Mutating a nanobody against a methylated-DNA--protein-cysteine methyltransferase

The target is the methylated-DNA--protein-cysteine methyltransferase of Candidatus Dojkabacteria, or possibly one domain of it: MSTASDAVFRSLRLVPKGRVVTYGQLASASGIKSARAVGRILHNNPNIETNPCHRVVFADGSLSESFAFGGFEAQYELLRSEGVFFSKNKVDLKISGYHFREVDGSPLS

The starting nanobody, numbered sequentially along its chain, is: QVQLVESGGGLVQPGRSLRLSCAASGYTEDFVMMAWYRQAPGKQRELVASILSTGSTYYADSVKGRFTISRDNGKNTVYLQMNSLKPEDTAVYYCNVPLKGYWGQGTQVTVSS

Here is the predicted structure of the unmutated complex.
């Protein structure tokens, strides 16, 4: 597993049940320049039990057709069961979004 | 505490069928998803099939058209019907509730002439 992949999965493991982050947020928290690169790394997730890739969504809150276990429906049902709030078939990022923290405790945008 | 118990594994000849079952006990809520994984000697564990509580299913490409997953939601029981078995299907098969950390002990399936 590459150094970039390790950084992405370390950041991903911080996202709690019932919350989501965007690909862009995860890229920023992980020191990765590209949200698309993060997507490729998540697609190769070696252990969904420890690396909750279902909690990563697009910037507008939409879900991935490429998500494991059958795409959009699988991701939707998993997030809904965790208490994630949806509006018009997208995650409501104001209610269910997560903000990574800086070293000083402030949110990482 | 949740326990998953697999059954139905065994030794069969190529082309034959087996049906695996996984019974859950000790649960306090319905599971959104149940899955079968397998692990062959020297290989990584791989997803074989999964099923949502809605009934929607997913299969690995290597088993599509040969394997069928089903579930009995009233009992949190999942099944794997394995038809047209090949030597490449030889593995320990595990029942799993994804993202909950619940795993069965595994049941051996061996396909050999």

All structures and changes in binding described here are computed predictions, not laboratory measurements.

L99M, in the nanobody's CDR3, is predicted to boost binding. Methionine keeps leucine's contacts with the target's I48, H54 and L78, and binder V32 now reaches L78 too. Hydrogen bonds to target E49 from the backbone at 99 and from binder N96 disappear, so a better nonpolar fit may outweigh them. This variant becomes the current lead.

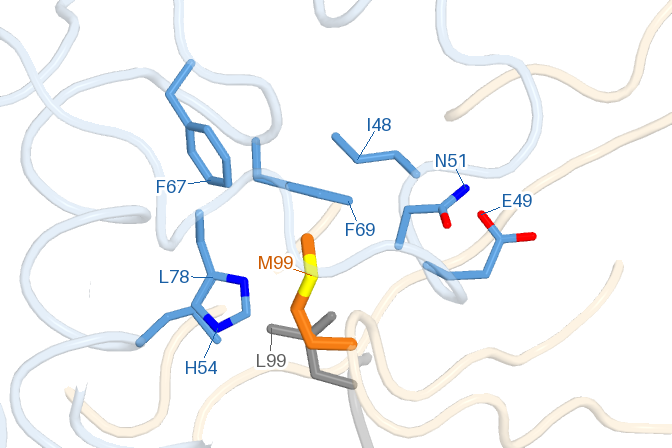
L99M near target I48, E49, H54 and L78, with the old side chain in gray, the new one in orange and target residues in blue. In every panel, a dashed line is a polar contact in that particular model; the text goes by what most predictions agree on, which may be fewer bonds.

With Y58A in CDR2, the modelled interface deteriorates. Tyrosine lies against the target's F69 and G70, whereas alanine only grazes G70, and binder L52 loses touch with target E77. A methyl group is probably too short to cover this patch, and Y58 stays.

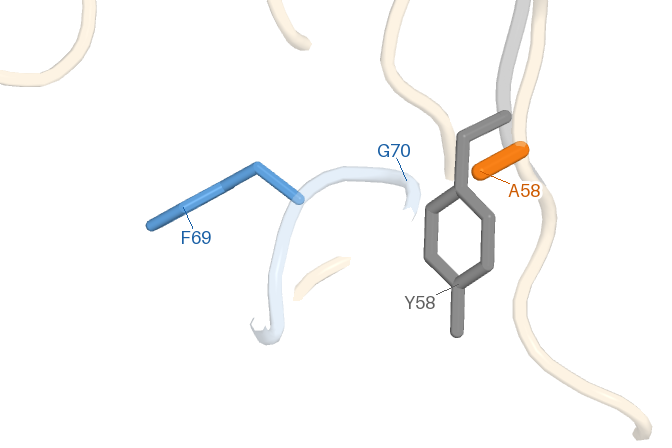
Y58A beside target F69 and G70.

The CDR1 pair V32R/M33Y ranks far worse, and the nanobody can no longer be placed reliably. In the current lead, V32 touches target E77, L78 and S81, while M33 meets F69, A74 and L78. Arginine might seem a good partner for E77, but both replacements add bulk and may crowd the surface. Their effects cannot be separated.

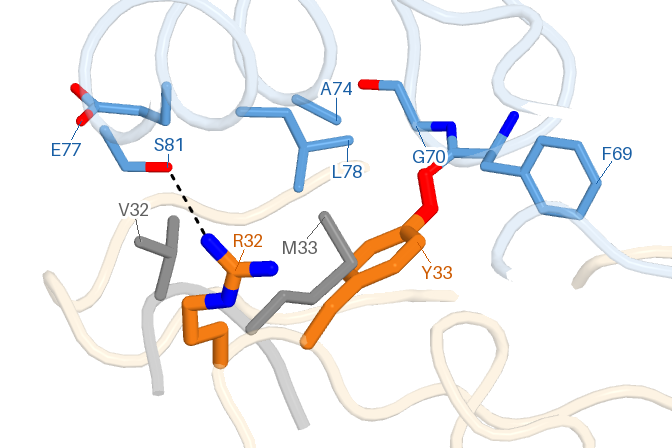
V32R/M33Y with target F69, A74, E77, L78 and S81.

S50A/Y58M, both in CDR2, is predicted to diminish binding sharply, leaving no dependable model of the complex. Both original residues touch the target's F69, and Y58 also covers G70. Removing a hydroxyl and an aromatic ring together may disturb the fit around F69, though either mutation could be responsible.

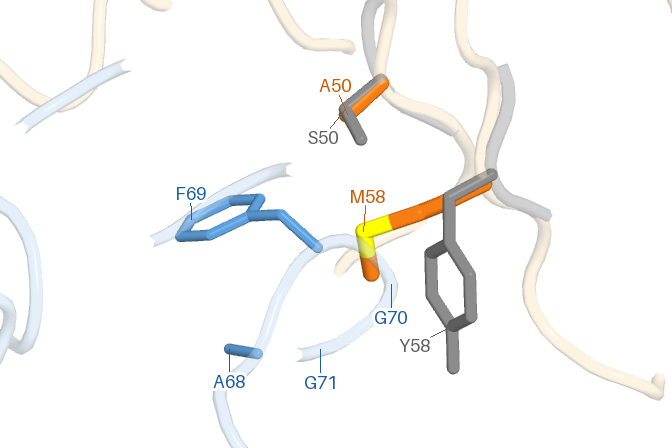
S50A/Y58M laid onto the earlier design's pose, near target F69 and G70.

The modelled interface deteriorates severely with T54N/P98W, and the binding mode becomes uncertain. T54 in CDR2 rests against target E77, and P98 in CDR3 against F69. Tryptophan may be too large for the space proline fills, but asparagine also removes threonine's methyl group, so the cause is unresolved.

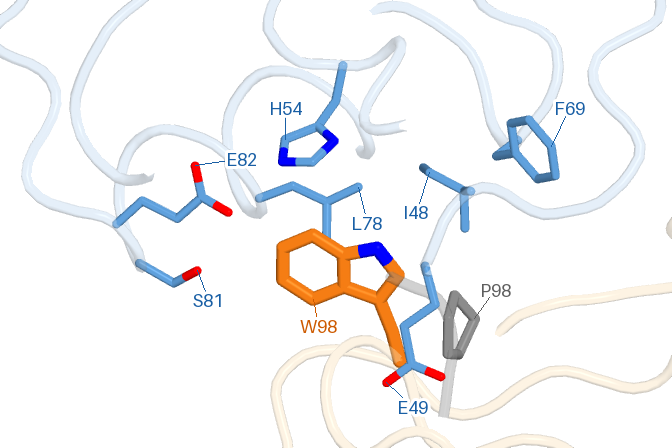
P98W among target I48, H54, F69 and L78.

S56P in CDR2 ranks much worse and yields no trustworthy placement. The serine hydrogen-bonds to the target's E73. Proline has neither a hydroxyl nor a backbone NH to donate, and it restricts the loop's shape, either of which could explain the loss.

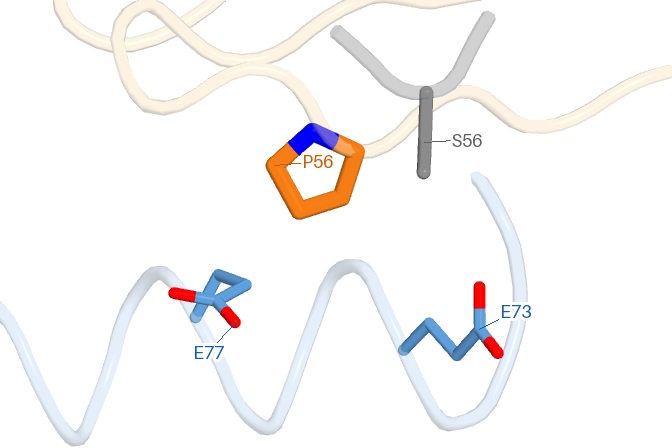
S56P near target E73 and E77.

For M99S, the prediction is a steep drop in binding, with no well-defined complex. Methionine fills the space between target I48, H54 and L78. A small polar serine probably leaves that largely nonpolar site underfilled, so M99 is retained.

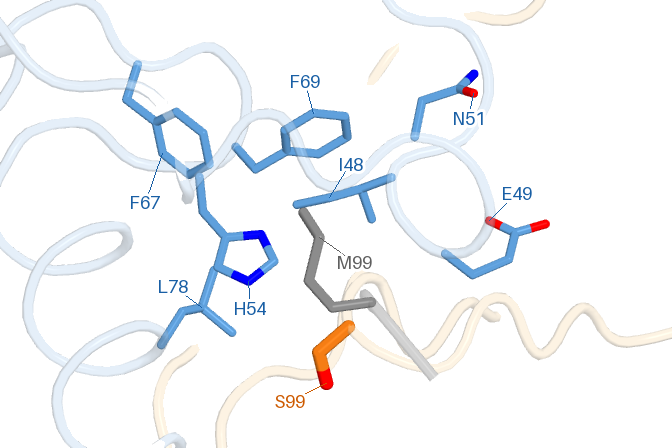
M99S with target I48, H54, F69 and L78.

L52Y/S56D in CDR2 also ranks far worse, with the nanobody's position left in doubt. L52 lies along a target helix at E73, A74 and E77, and S56 hydrogen-bonds to E73. Tyrosine may crowd the helix and aspartate may repel the glutamate, but this variant does not distinguish the two.

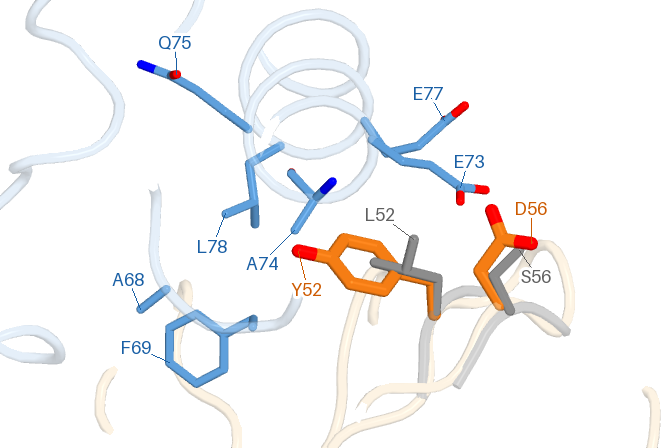
L52Y/S56D laid onto the earlier design's pose, near target E73, A74 and E77.

S56G/N96D causes a large deterioration in the modelled interface, and no reliable arrangement emerges. Glycine removes the CDR2 hydroxyl that can bond to target E73. In CDR3, N96 only brushes target E49, but aspartate would put a negative charge near that acid. Either change could be costly.

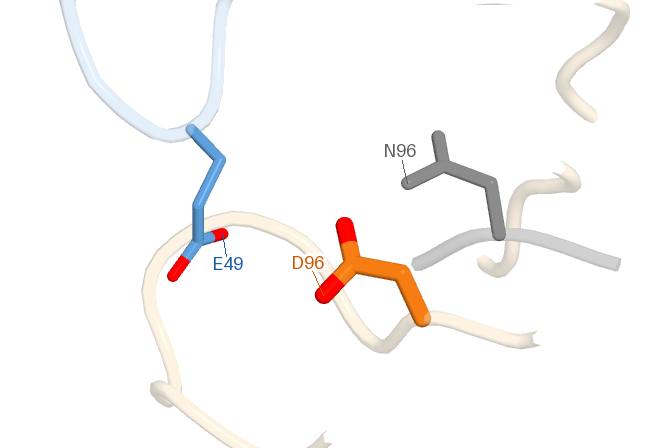
N96D beside target E49.

M33I/P98V, spanning CDR1 and CDR3, is predicted to boost binding. Isoleucine touches the same target residues as methionine, F69, A74 and L78, and valine takes over proline's contact with F69. Binder S50 gains a hydrogen bond to the F69 backbone. The branched side chains may fit more snugly around the ring, although neither can be credited alone. Both enter the current lead.

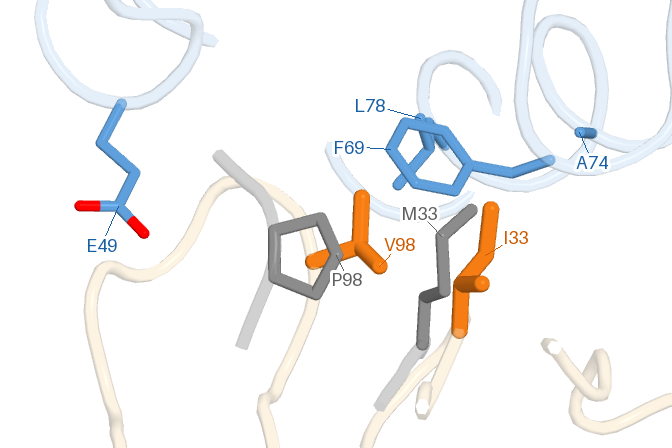
M33I/P98V around target F69, A74 and L78.

S50V ranks far worse, and the model cannot settle on a placement. In the current lead, this CDR2 serine both touches target F69 and hydrogen-bonds to its backbone. Valine is bulkier and has no hydroxyl, suggesting that the spot favors something small and polar.

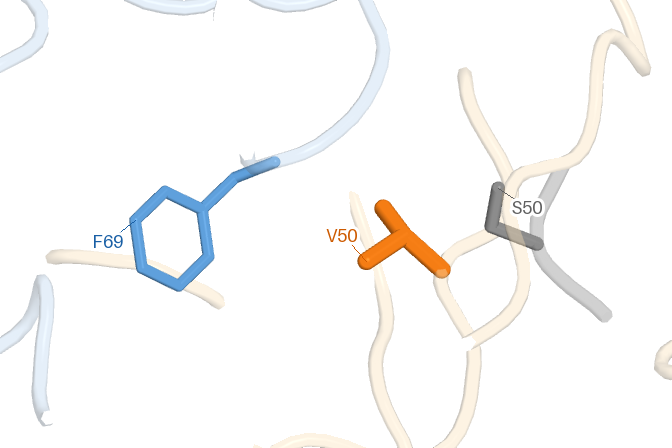
S50V next to target F69.

The modelled interface improves with Y58N/M99V. Asparagine touches target F69 and G70, where tyrosine in the current lead touches just F69. Valine keeps methionine's contacts with target I48, H54 and L78 but gives up F67, and binder S50 loses its bond to the F69 backbone. These contacts do not readily explain the gain. Both mutations are carried forward.

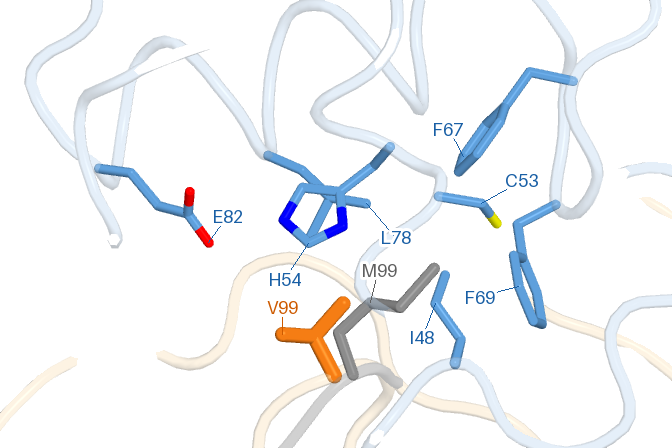
M99V among target I48, H54, F67 and L78.

G101L in CDR3 is predicted to diminish binding greatly, and the complex becomes poorly defined. Glycine makes only glancing contact with the target's E49. There may be no room for a leucine, or the loop may need a backbone shape that glycine adopts more easily.

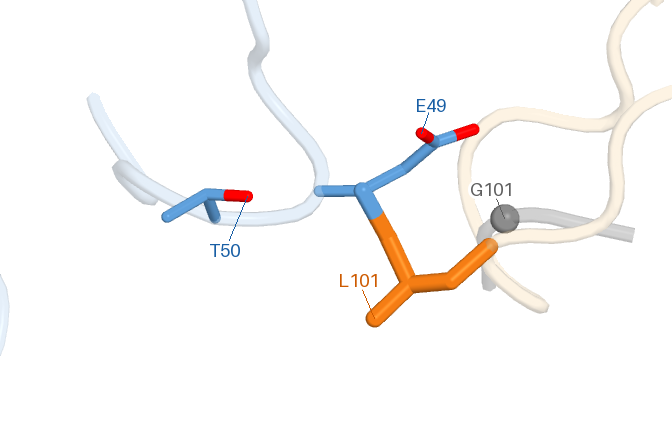
G101L near target E49 and T50.

V99R ranks worse. Arginine keeps valine's contacts with target I48, H54 and L78, adds P52, and hydrogen-bonds to the backbones of I48 and E49. The binder's backbone at 99, K100 and G101 also bonds to E49, and V98 reaches I48. However, binder W103 loses its bond to E49, and the new positive charge sits near target R55. Repulsion and the cost of burying a charge may outweigh the added bonds, so V99 stays.

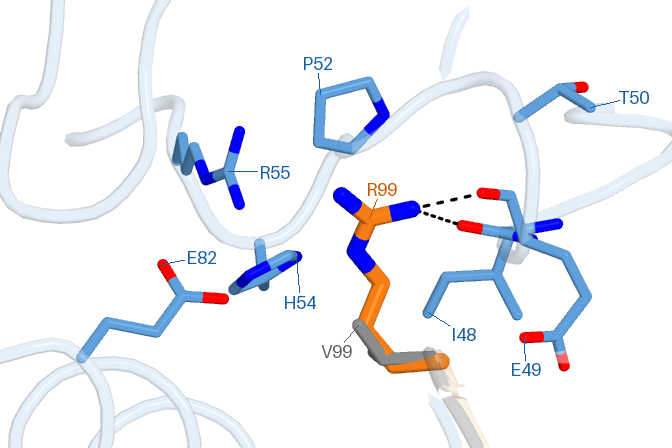
V99R with target I48, E49, P52, H54 and R55.

Restoring two starting residues through I33M/V99L makes the modelled interface deteriorate. Both keep their positions' existing partners, leucine adds contact and a backbone hydrogen bond with target E49, and binder N58 bonds to the backbone of target A68. Binder L52 gains contact with target E77, but binder V32, S50 and T54 lose theirs with L78, F69 and E77, respectively. The longer side chains may shift the nanobody slightly, and the current lead keeps I33 and V99.

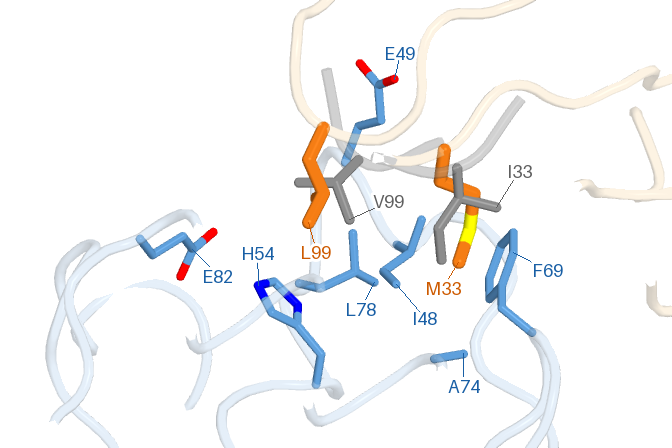
I33M/V99L with target I48, E49, H54, F69 and L78.

N58Y leaves predicted binding about the same. Tyrosine covers target F69 and G70 as asparagine does, and binder S50 regains its bond to the F69 backbone with no evident benefit. Since the two residues are interchangeable here, the earlier gain from Y58N/M99V most likely comes from M99V. N58 remains.

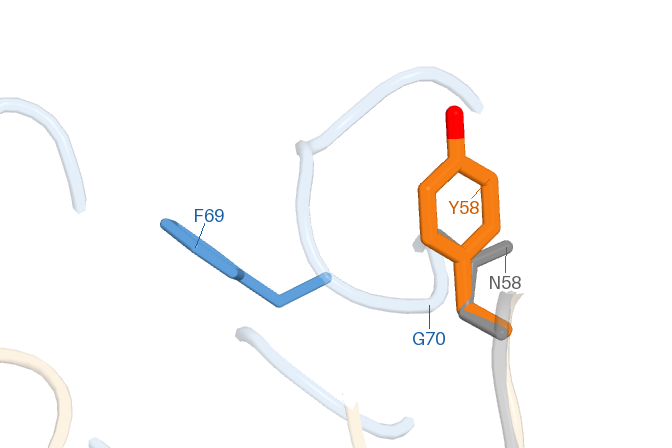
N58Y beside target F69 and G70.

V32M in CDR1 is predicted to diminish binding. Valine sits against target E77 and L78, while methionine touches S81 instead, and binder T54 loses contact with E77. The longer chain apparently cannot use valine's niche on the helix, so V32 is kept.

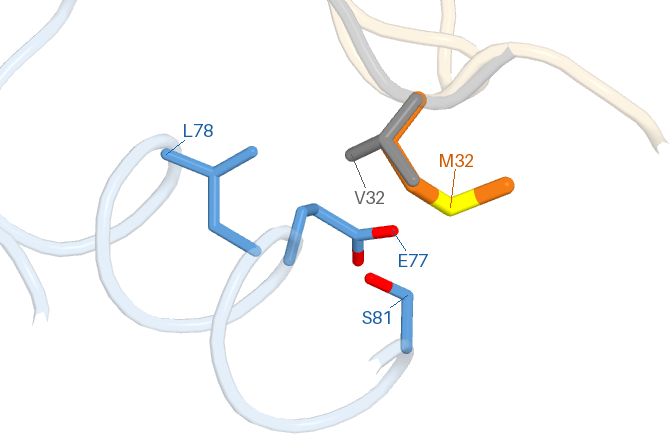
V32M near target E77, L78 and S81.

V32K/N58M ranks far worse. Lysine likewise trades target E77 and L78 for S81, forming no salt bridge, and binder T54 again leaves E77. Methionine at 58 keeps target F69 but loses G70. A new hydrogen bond from binder N96 to target E49 does not compensate, and the loss cannot be assigned to one mutation.

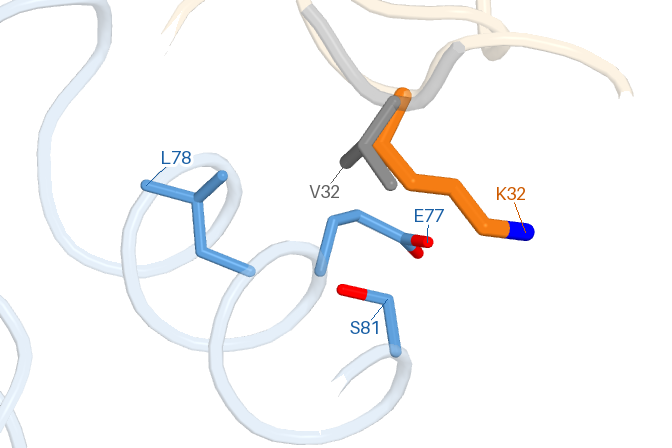
V32K near target E77, L78 and S81.

With S56V/V99R, the modelled interface deteriorates. Valine still touches target E73 but cannot make serine's hydrogen bond. Arginine again bonds to the backbones of target I48 and E49 and lies near R55, this time without touching L78. The CDR3 backbone gains bonds to E49 while binder W103 loses its own. Because V99R alone already ranks worse, the effect of S56V is unclear, and neither is adopted.

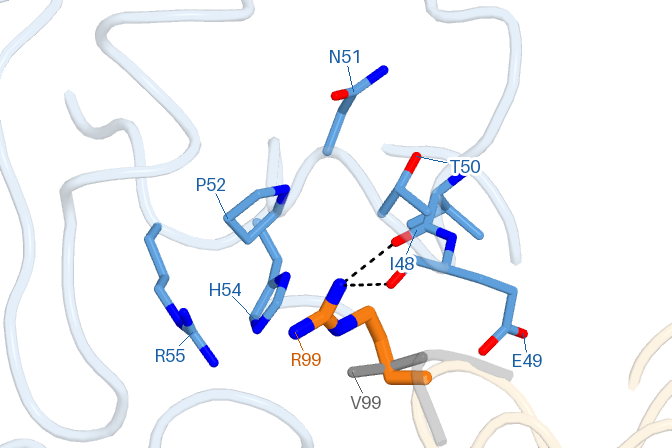
V99R with target I48, E49, H54 and R55.

The best design overall carries M33I/Y58N/P98V/L99V, ranks far better than the start and has a confidently modelled interface: QVQLVESGGGLVQPGRSLRLSCAASGYTEDFVIMAWYRQAPGKQRELVASILSTGSTNYADSVKGRFTISRDNGKNTVYLQMNSLKPEDTAVYYCNVVVKGYWGQGTQVTVSS

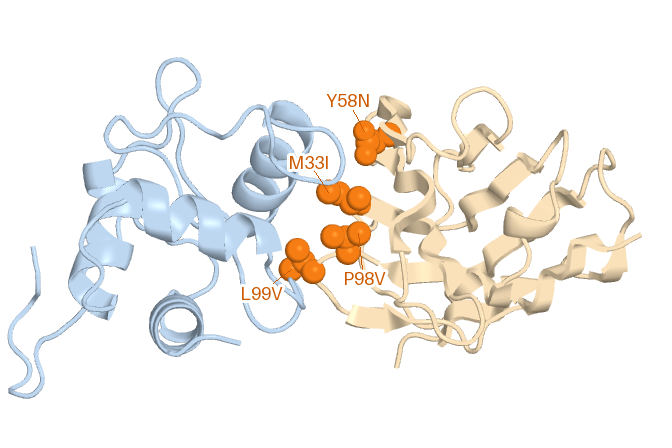
The final complex, with the target in pale blue, the binder in pale orange and side chains that differ from the start as orange spheres.

Against this target, the predictions favor compact nonpolar side chains at the center of the interface. Target F69 is surrounded by binder I33, L47, S50, N58 and V98, with isoleucine at 33 and valine at 98 favored as a pair. The site formed by target I48, H54 and L78 prefers valine at binder position 99, accepts methionine or leucine, and disfavors serine and arginine. Along the target's helix, short V32 fits against E77 and L78, and L52 covers E73 and A74.

Around that center, the predictions favor keeping the hydroxyls of binder T54 and S56 facing target E73, framework W103 beside target E49, a small serine at 50 and glycine at 101. Position 58 takes asparagine or tyrosine over target F69 and G70, while alanine does less well.

The changes to avoid are longer side chains at 32, proline at 56, valine at 50, leucine at 101 and a positive charge near target R55. Large aromatics at 33, 52 or 98 and acids near target E49 or E73 are also suspect, though they appear only in paired mutations. Throughout, a close fit seems to count for more in the predictions than extra hydrogen bonds.